Scientist: The target is 8-oxo-dGTP diphosphatase from Lactobacillaceae: MSKIQVVGAIIIKDHKLLAAQRASNRVLGGYWEFPGGKIEPSETPEAAMSRELKEEFGAKATVFEKFSIDGIAELEFGEVILHCYYVRLDSNISKTIAHDELRWVTPDEALALDWAPSDVAVIKALAKTGFNYEY

The starting design is a 77-residue minibinder: NEEAKRKIKEYFLKVALSFRYYLESPEDITDEQLNFFERKLKEILASPYLSPKDRKDAKLALKMLKEVRKEQEARRQ

Backbone model:
């Protein structure tokens, strides 16, 4: 089975991270994640990140650097690799079609959430930074 | 039984994580993969140690699996 390449957004403001709760009508609904999705064929990671935020949040975004820790999870028929990027929202969030709740969290609050398995390694490493990234 | 609860949760999360990503391209899921996920989800649901939250999730996953199978069968018509 192939490797599934996924992007996720690290959106930081005032030392808080925007965490997204998967909608209850989705598999793993109620688990928390970095908003994002699968990189499509012939798509750059940056283009995928911008597309997913427009689709899911109706938001414009500037994609900054990649976070150094990937989320890697073994699947039954392959592997998923989550590539997280620092992202600045350049517009308001006008919709939330894939998530039931968006929450601005401190590092300690983030670590208390139930993260999807593919995202756990990233949030554990990111919380150590204190969410202090400056765009 | 805390170990049993931990083990069934870990098993469910691996199966559910796999299925959620295959659902992003449901037309590419093979019959063998659908049969595998159905079998695993039913095994998971048979456990008395699965939390109420994860039990609801596993039931939802089975419902979605049946919808994928129905849609694939319709496309072959």
């Amino acid at each position: 089975m192939s490797k599934i390449q996924v992007v996720g957004a690290i959106i930081i403001k005032d030392h808080k991270l925007l965490a997204a709760q998967r909608a209850s009508n989705r598999v793993l609904g109620g688990y928390w994640e970095f908003p994002g999705g699968k990189i499509e064929p012939s798509e750059t990671p940056e283009a995928a990140m911008s597309r997913e935020l427009k689709e899911e949040f109706g938001a414009k975004a500037t994609v900054f650097e990649k976070f150094s820790i990937d989320g890697i999870a073994e699947l039954e028929f392959g592997e998923v690799i989550l590539h997280c990027y620092y992202v600045r929202l350049d517009s308001n969030i006008s919709k939330t079609i894939a998530h039931d709740e968006l929450r601005w969290v401190t590092p300690d609050e983030a670590l208390a959430l139930d993260w999807a398995p593919s995202d756990v390694a990233v949030i554990k490493a990111l919380a150590k930074t204190g969410f202090n990234y400056e765009y | 039984n805390e170990e049993a609860k931990r083990k069934i949760k870990e098993y469910f999360l691996k199966v559910a994580l796999s299925f959620r990503y295959y659902l992003e391209s449901p037309e590419d899921i093979t019959d063998e993969q659908l049969n595998f996920f159905e079998r695993k989800l039913k095994e998971i649901l048979a456990s008395p140690y699965l939390s109420p939250k994860d039990r609801k999730d596993a039931k939802l996953a089975l419902k979605m699996l049946k919808e994928v199978r129905k849609e694939q069968e319709a496309r072959r018509q």

How does it sit?

Colleague: Every structure and binding change here is a computed prediction, not a measurement. Binder helix 1 supplies most contacts, reaching target Leu28, Leu75 and Pro117, among others. Helix 2 rests against the target loop carrying Glu76 and Phe77, while helix 3 meets target Asn25 through Val27, Tyr31 and Asp114.

Scientist: In helix 1, binder Tyr21 touches target Ile4, Val6, Leu75 and Val80 and hydrogen-bonds to target Ser118. Binder Tyr22 contacts target Phe77 and bonds to its backbone. Does Tyr21Leu with Tyr22Ile weaken or strengthen binding?

Colleague: It greatly weakens predicted binding, leaving no reliable bound arrangement. Smaller aliphatic side chains may be poor replacements for the rings and hydroxyls, though the two effects can't be separated.

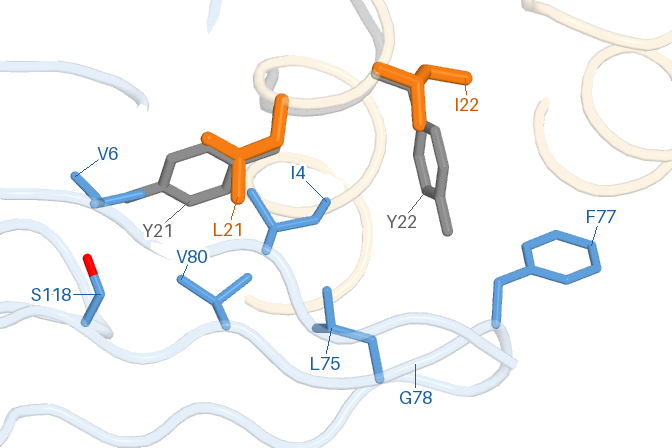
Tyr21Leu and Tyr22Ile near target Ile4, Val6 and Phe77, with old side chains gray, new ones orange and target residues blue. Only one of the repeated predictions is pictured each time, with dashes for its possible hydrogen bonds; the text goes by what most predictions agree on, which may be fewer bonds.

Scientist: Binder Phe36, in helix 2, touches target Glu76 and shares target Phe77 with binder Tyr22. Is binding preserved, improved or reduced following Tyr22Asn with Phe36Asn?

Colleague: Reduced, in the prediction. Binder Asn22 has no stable partner, and binder Asn36 only grazes target Phe77. Contacts gained elsewhere apparently can't replace the aromatic packing.

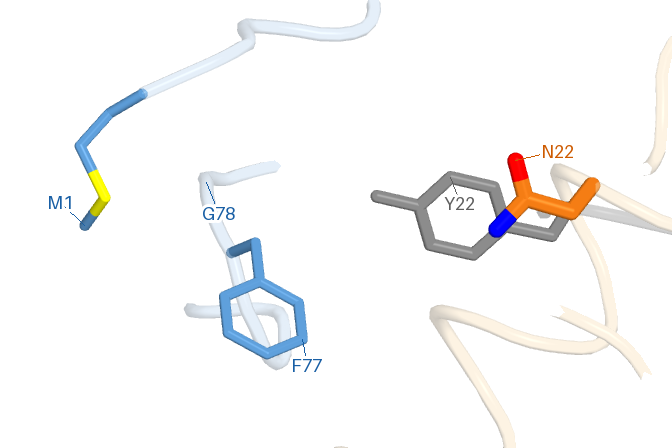
Tyr22Asn near target Met1, Phe77 and Gly78.

Scientist: Binder Phe19, in helix 1, just brushes target Val27. Is Phe19Trp tolerated without loss of affinity?

Colleague: No, predicted affinity drops. The tryptophan settles against target Val27, and binder Tyr22 gains a hydrogen bond to target Ser2, so the contacts don't explain the loss.

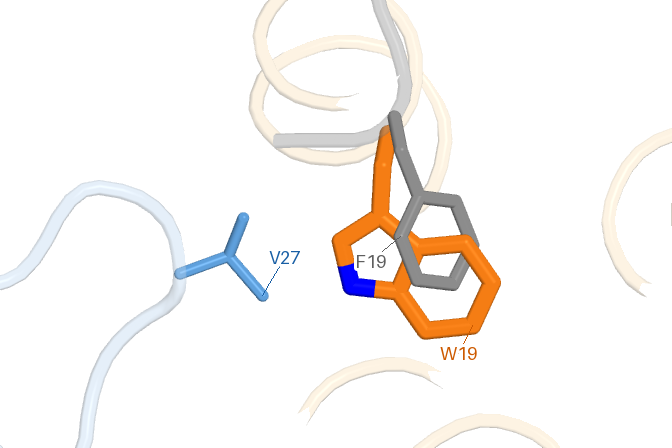
Phe19Trp beside target Val27.

Scientist: Would Tyr22Trp, replacing the tyrosine against target Phe77, be worth keeping?

Colleague: No, modelled binding declines. The tryptophan lies against target Ile4 instead, and giving up the packing and backbone bond at target Phe77 may be the cost.

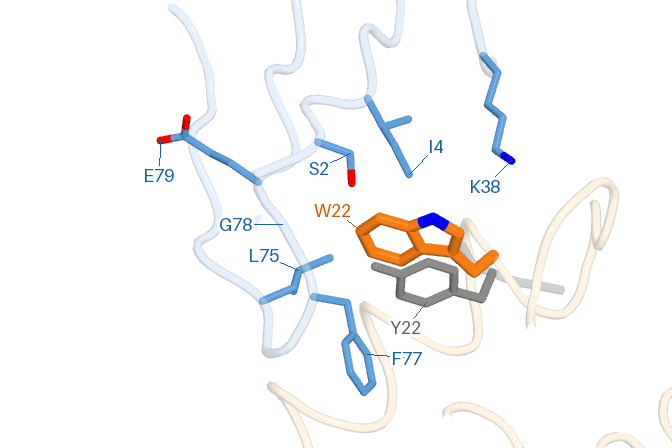
Tyr22Trp near target Ile4, Leu75 and Phe77.

Scientist: In helix 1, binder Arg20 touches target Arg22, Val27 and Leu28 and forms a salt bridge with target Glu33, despite the nearby positive charges of target Arg22 and Arg26. Binder Phe36 meets target Glu76 and Phe77. Does Arg20Phe with Phe36Tyr weaken or strengthen binding?

Colleague: It sharply weakens predicted binding. Binder Tyr36 keeps its packing and adds a hydrogen bond to target Glu76, but binder Phe20 loses target Leu28 and Glu33. The missing salt bridge is a plausible cause, though it isn't tested alone.

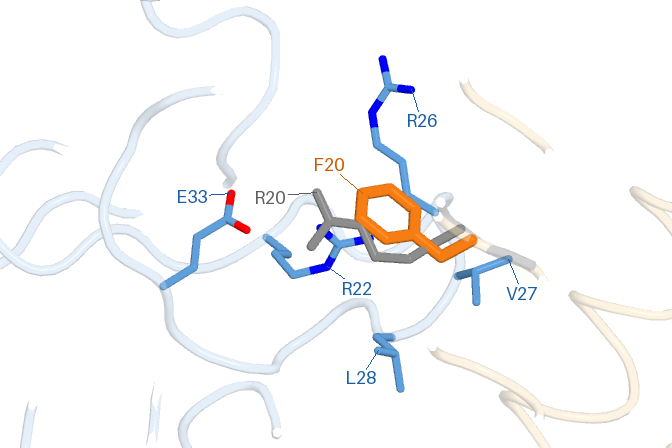
Arg20Phe among target Arg22, Arg26, Val27 and Glu33.

Scientist: Binder Ser18, in helix 1, touches target Leu75 and Glu76, bonding to the latter's backbone as binder Tyr22 does to target Phe77. How does binding fare following Ser18Ala with Tyr22Gly?

Colleague: Computed binding is greatly reduced, and the binder's placement becomes uncertain. Both hydroxyls are gone, probably releasing that loop, and glycine may also loosen the helix.

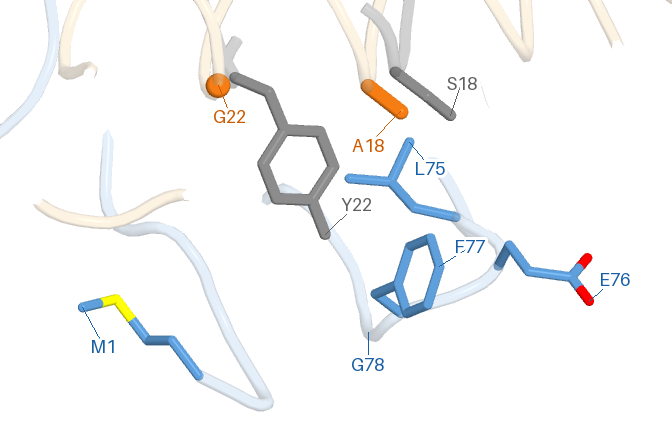
Ser18Ala and Tyr22Gly near target Leu75, Glu76 and Phe77.

Scientist: Binder Tyr11, in helix 1, has no lasting target contact. Is Tyr11Val tolerated?

Colleague: Yes, and predicted affinity even improves, so this mutant replaces the starting design as the incumbent. The valine has no stable contact either, but binder Phe12 now reaches target Leu28, and binder Lys14 reaches target Leu75 and Glu76. The effect seems indirect, perhaps through how the helix sits.

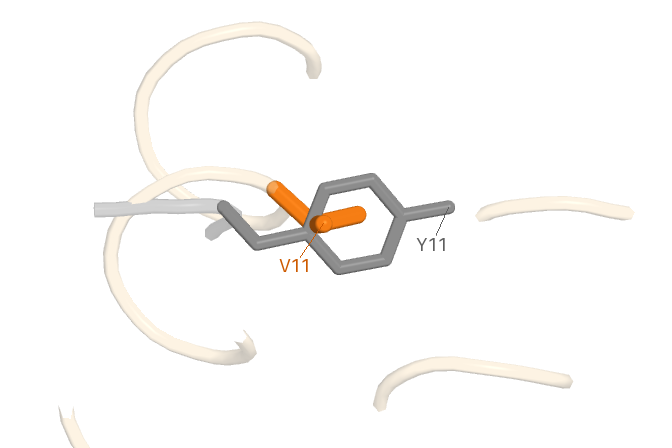
Tyr11Val, with no target residue close enough to draw.

Scientist: In this incumbent, binder Tyr22 touches target Ile4 and Phe77, while binder Asp54, in helix 3, hydrogen-bonds to target Tyr31. Would Tyr22Glu with Asp54Met be worth adopting?

Colleague: No, predicted binding declines. The glutamate bonds to the backbone of target Phe77 and Gly78, but the methionine finds no steady partner. Target Tyr31 loses its bonds to binder positions 9 and 54, and target Leu28 loses packing, which may outweigh the gains.

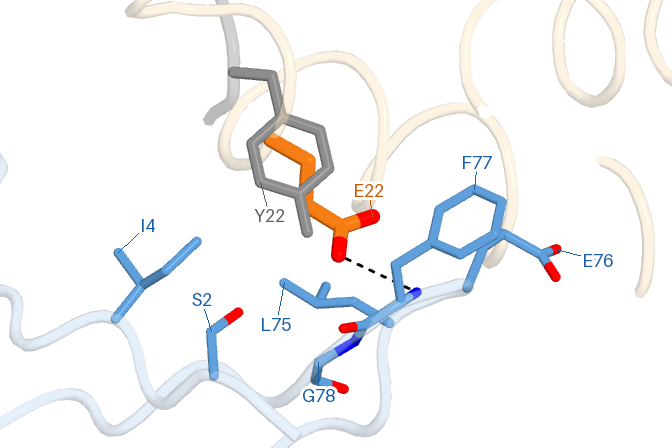
Tyr22Glu near target Ile4, Phe77 and Gly78.

Scientist: Binder Lys14, in helix 1, lies along target Glu74, Leu75 and Glu76, forming a salt bridge with the first. Does Lys14Leu weaken or strengthen binding?

Colleague: It weakens modelled binding severely. Leucine touches target Ala73 and Leu75, but the bridge disappears, as does binder Ser18's backbone bond. This acidic stretch probably prefers a positive, hydrogen-bonding neighbor.

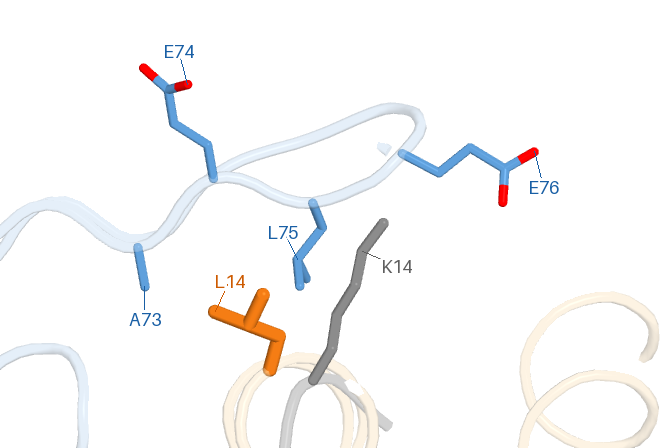
Lys14Leu beside target Ala73, Glu74, Leu75 and Glu76.

Scientist: In helix 2, binder Gln33 and Phe37 both touch target Phe77, and the latter also meets target Glu76. Is binding preserved, improved or reduced following Gln33Trp with Phe37Asn?

Colleague: It's predicted to be reduced. Tryptophan maintains contact with target Phe77, but asparagine disengages. Elsewhere, binder Arg20 gains a salt bridge and binder Lys14 loses one. Thinner aromatic cover at binder position 37 may contribute.

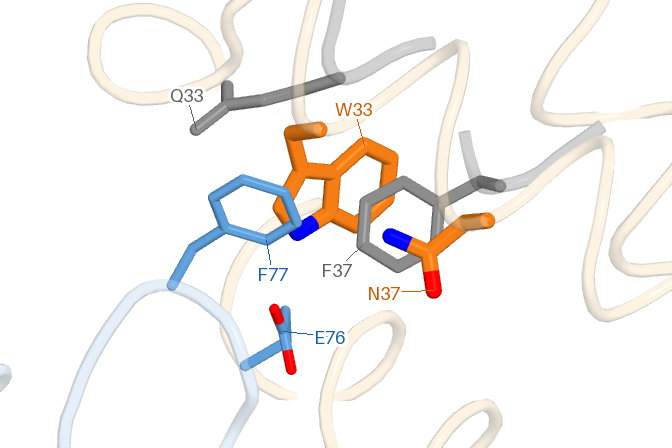
Phe37Asn and Gln33Trp near target Glu76 and Phe77.

Scientist: Binder Phe12, in helix 1, leans on target Leu28. Is Phe12Ile tolerated without loss of affinity?

Colleague: No, predicted affinity falls steeply, and no dependable complex emerges. Isoleucine branches close to the backbone and may disturb the helix or its packing.

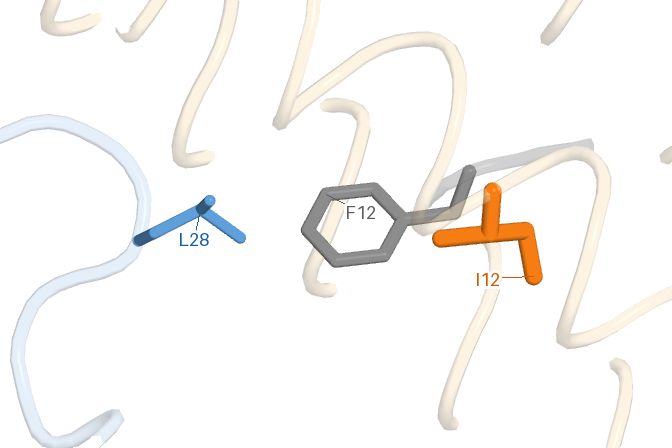
Phe12Ile beside target Leu28.

Scientist: Binder Ser18 still touches target Leu75 and bonds to target Glu76's backbone. In helix 3, binder Lys53 touches target Tyr31 and pairs with target Asp114. Would Ser18Glu with Lys53Arg be worth keeping?

Colleague: Yes, computed binding improves, and both join the incumbent. Glutamate keeps serine's contacts and adds packing and a backbone bond at target Phe77, while arginine retains lysine's partners. Binder Phe12 lets go of target Leu28, and binder Lys14 of target Glu74. Glutamate's longer reach may help, but either substitution could contribute.

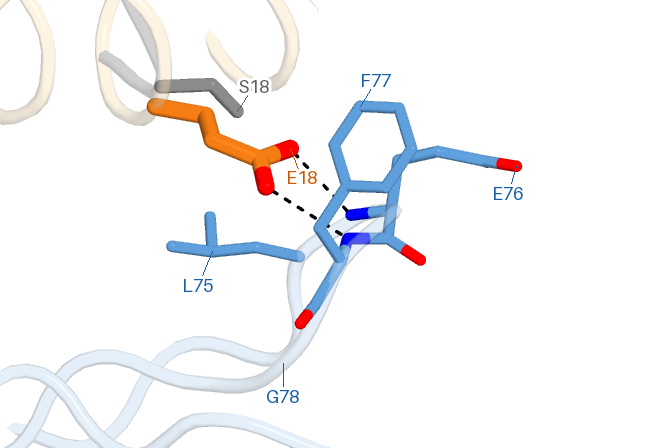
Ser18Glu beside target Leu75, Glu76 and Phe77.

Scientist: With binder Glu18 holding the backbone of target Glu76 and Phe77, does Glu18Ala alone weaken or strengthen binding?

Colleague: It greatly weakens predicted binding. Alanine still touches target Leu75 and Phe77 but makes neither hydrogen bond, suggesting that a polar grip on this backbone matters.

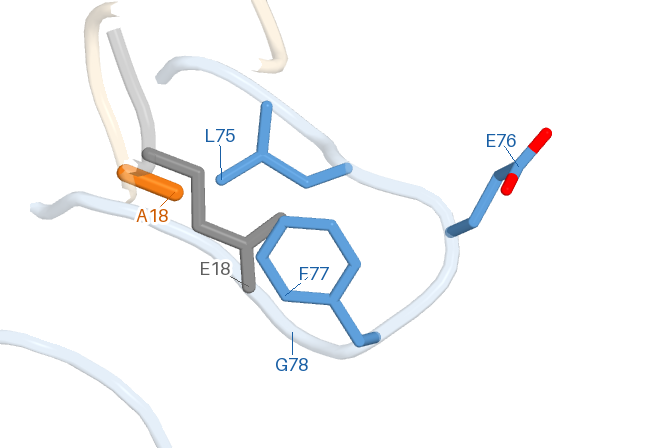
Glu18Ala beside target Leu75, Glu76 and Phe77.

Scientist: Binder Tyr21 now contacts target Ile4, Val6, Lys38 and Val80, and binder Leu60, in helix 3, meets target Asn25 and Arg26. Is binding preserved, improved or reduced following Tyr21Ser with Leu60Lys?

Colleague: Reduced, as modelled. Lysine bonds to the backbone of target Ser24 and Arg26, but serine reaches only target Ile4. Vacating that largely hydrophobic patch probably costs more than the new bonds return.

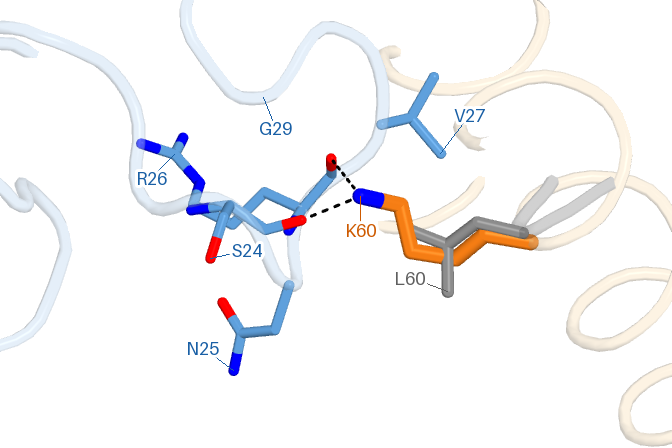
Leu60Lys near target Ser24, Asn25 and Arg26.

Scientist: Binder Leu13, in helix 1, touches target Tyr31 and Pro117. Binder Asp57, in helix 3, touches target Val27 and bonds to target Leu28's backbone. Is Leu13Ala with Asp57Asn tolerated?

Colleague: Yes, expected affinity even improves, making this mutant the incumbent. Alanine keeps target Pro117, while asparagine bonds to the backbone of both target Arg26 and Leu28. Binder Lys9 gains a salt bridge to target Asp114, and binder Lys14 a bond to target Glu74's backbone. An amide both donates and accepts hydrogen bonds, which may suit this loop, and alanine may allow a closer fit. Neither effect is isolated.

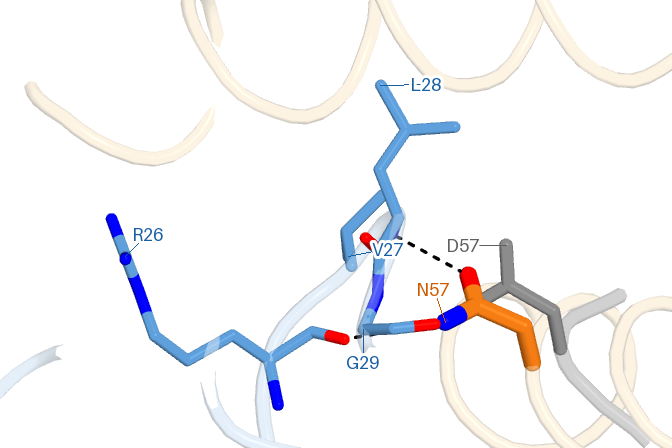
Asp57Asn beside target Arg26, Val27 and Leu28.

Scientist: Binder Glu24, in helix 1, rests against target Lys38, and binder Ala61, in helix 3, skims target Val27. Would Glu24Asn with Ala61Gly be worth adopting?

Colleague: No, predicted binding declines. Neither new residue holds a target contact. Removing a negative charge near lysine may hurt, as may glycine's flexibility.

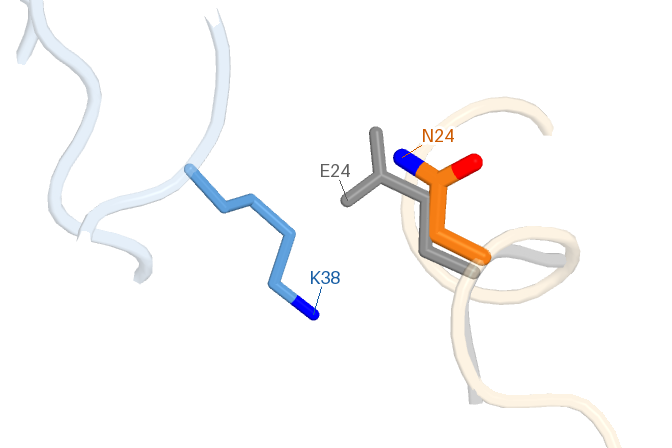
Glu24Asn near target Lys38.

Scientist: In helix 1, binder Ala16 touches target Leu28, while binder Glu18 grips target Leu75 through Phe77. Does Ala16Ser with Glu18Asn weaken or strengthen binding?

Colleague: It sharply weakens computed binding. Serine keeps target Leu28, but asparagine retains only target Leu75. Being shorter and neutral, it may be unable to reproduce glutamate's backbone bonds, though the serine could share the blame.

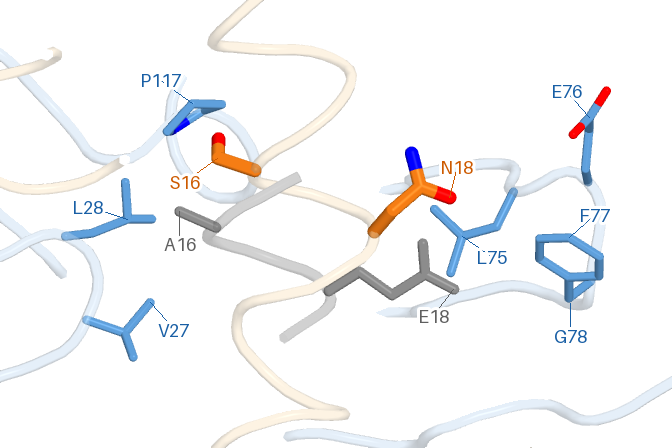
Glu18Asn and Ala16Ser near target Leu28, Leu75, Glu76 and Phe77.

Scientist: Binder Glu18 and Phe36 both contact target Glu76 and Phe77. Is binding preserved, improved or reduced following Glu18Ala with Phe36His?

Colleague: Predicted binding is reduced. Histidine hydrogen-bonds to target Glu76 and touches target Phe77, while alanine meets only target Leu75. The missing backbone bonds again seem a likely cost.

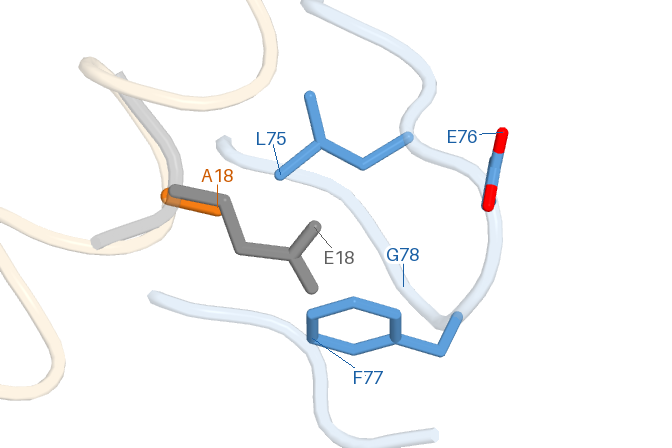
Glu18Ala near target Leu75 through Gly78.

Scientist: Which design is best overall?

Colleague: The incumbent carrying Tyr11Val, Leu13Ala, Ser18Glu, Lys53Arg and Asp57Asn: NEEAKRKIKEVFAKVALEFRYYLESPEDITDEQLNFFERKLKEILASPYLSPRDRKNAKLALKMLKEVRKEQEARRQ

Its predicted binding is far better than the starting design's, and its interface is modelled with confidence.

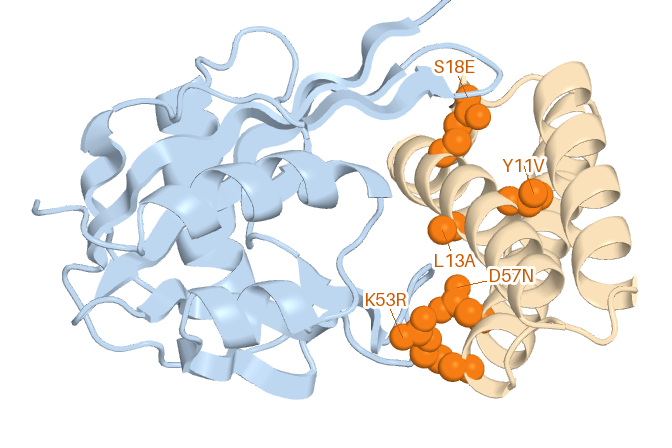
The final complex, with the target pale blue, the binder pale orange and side chains that differ from the start as orange spheres.

Scientist: What does this target want from a binder?

Colleague: The predictions favor hydrogen bonds to its loop backbones, from binder Glu18 to target Glu76 and Phe77, and from binder Asn57 to target Arg26 and Leu28. They favor aromatic packing too, with binder Tyr21 and Tyr22 around target Ile4, and binder Phe36 and Phe37 on target Phe77. Positive side chains meet its acids: binder Arg20 pairs with target Glu33, binder Lys9 and Arg53 with target Asp114, and binder Lys14 lies by target Glu74. Smaller residues fit at binder positions 11 and 13, while phenylalanine is preferred at 12 and 19.

They argue against alanine at binder position 18, leucine at 14 and tryptophan at 19 or 22. On the less certain evidence of paired substitutions, they also discourage stripping interface aromatics, removing binder Arg20 or Asp54, and putting glycine in the helices.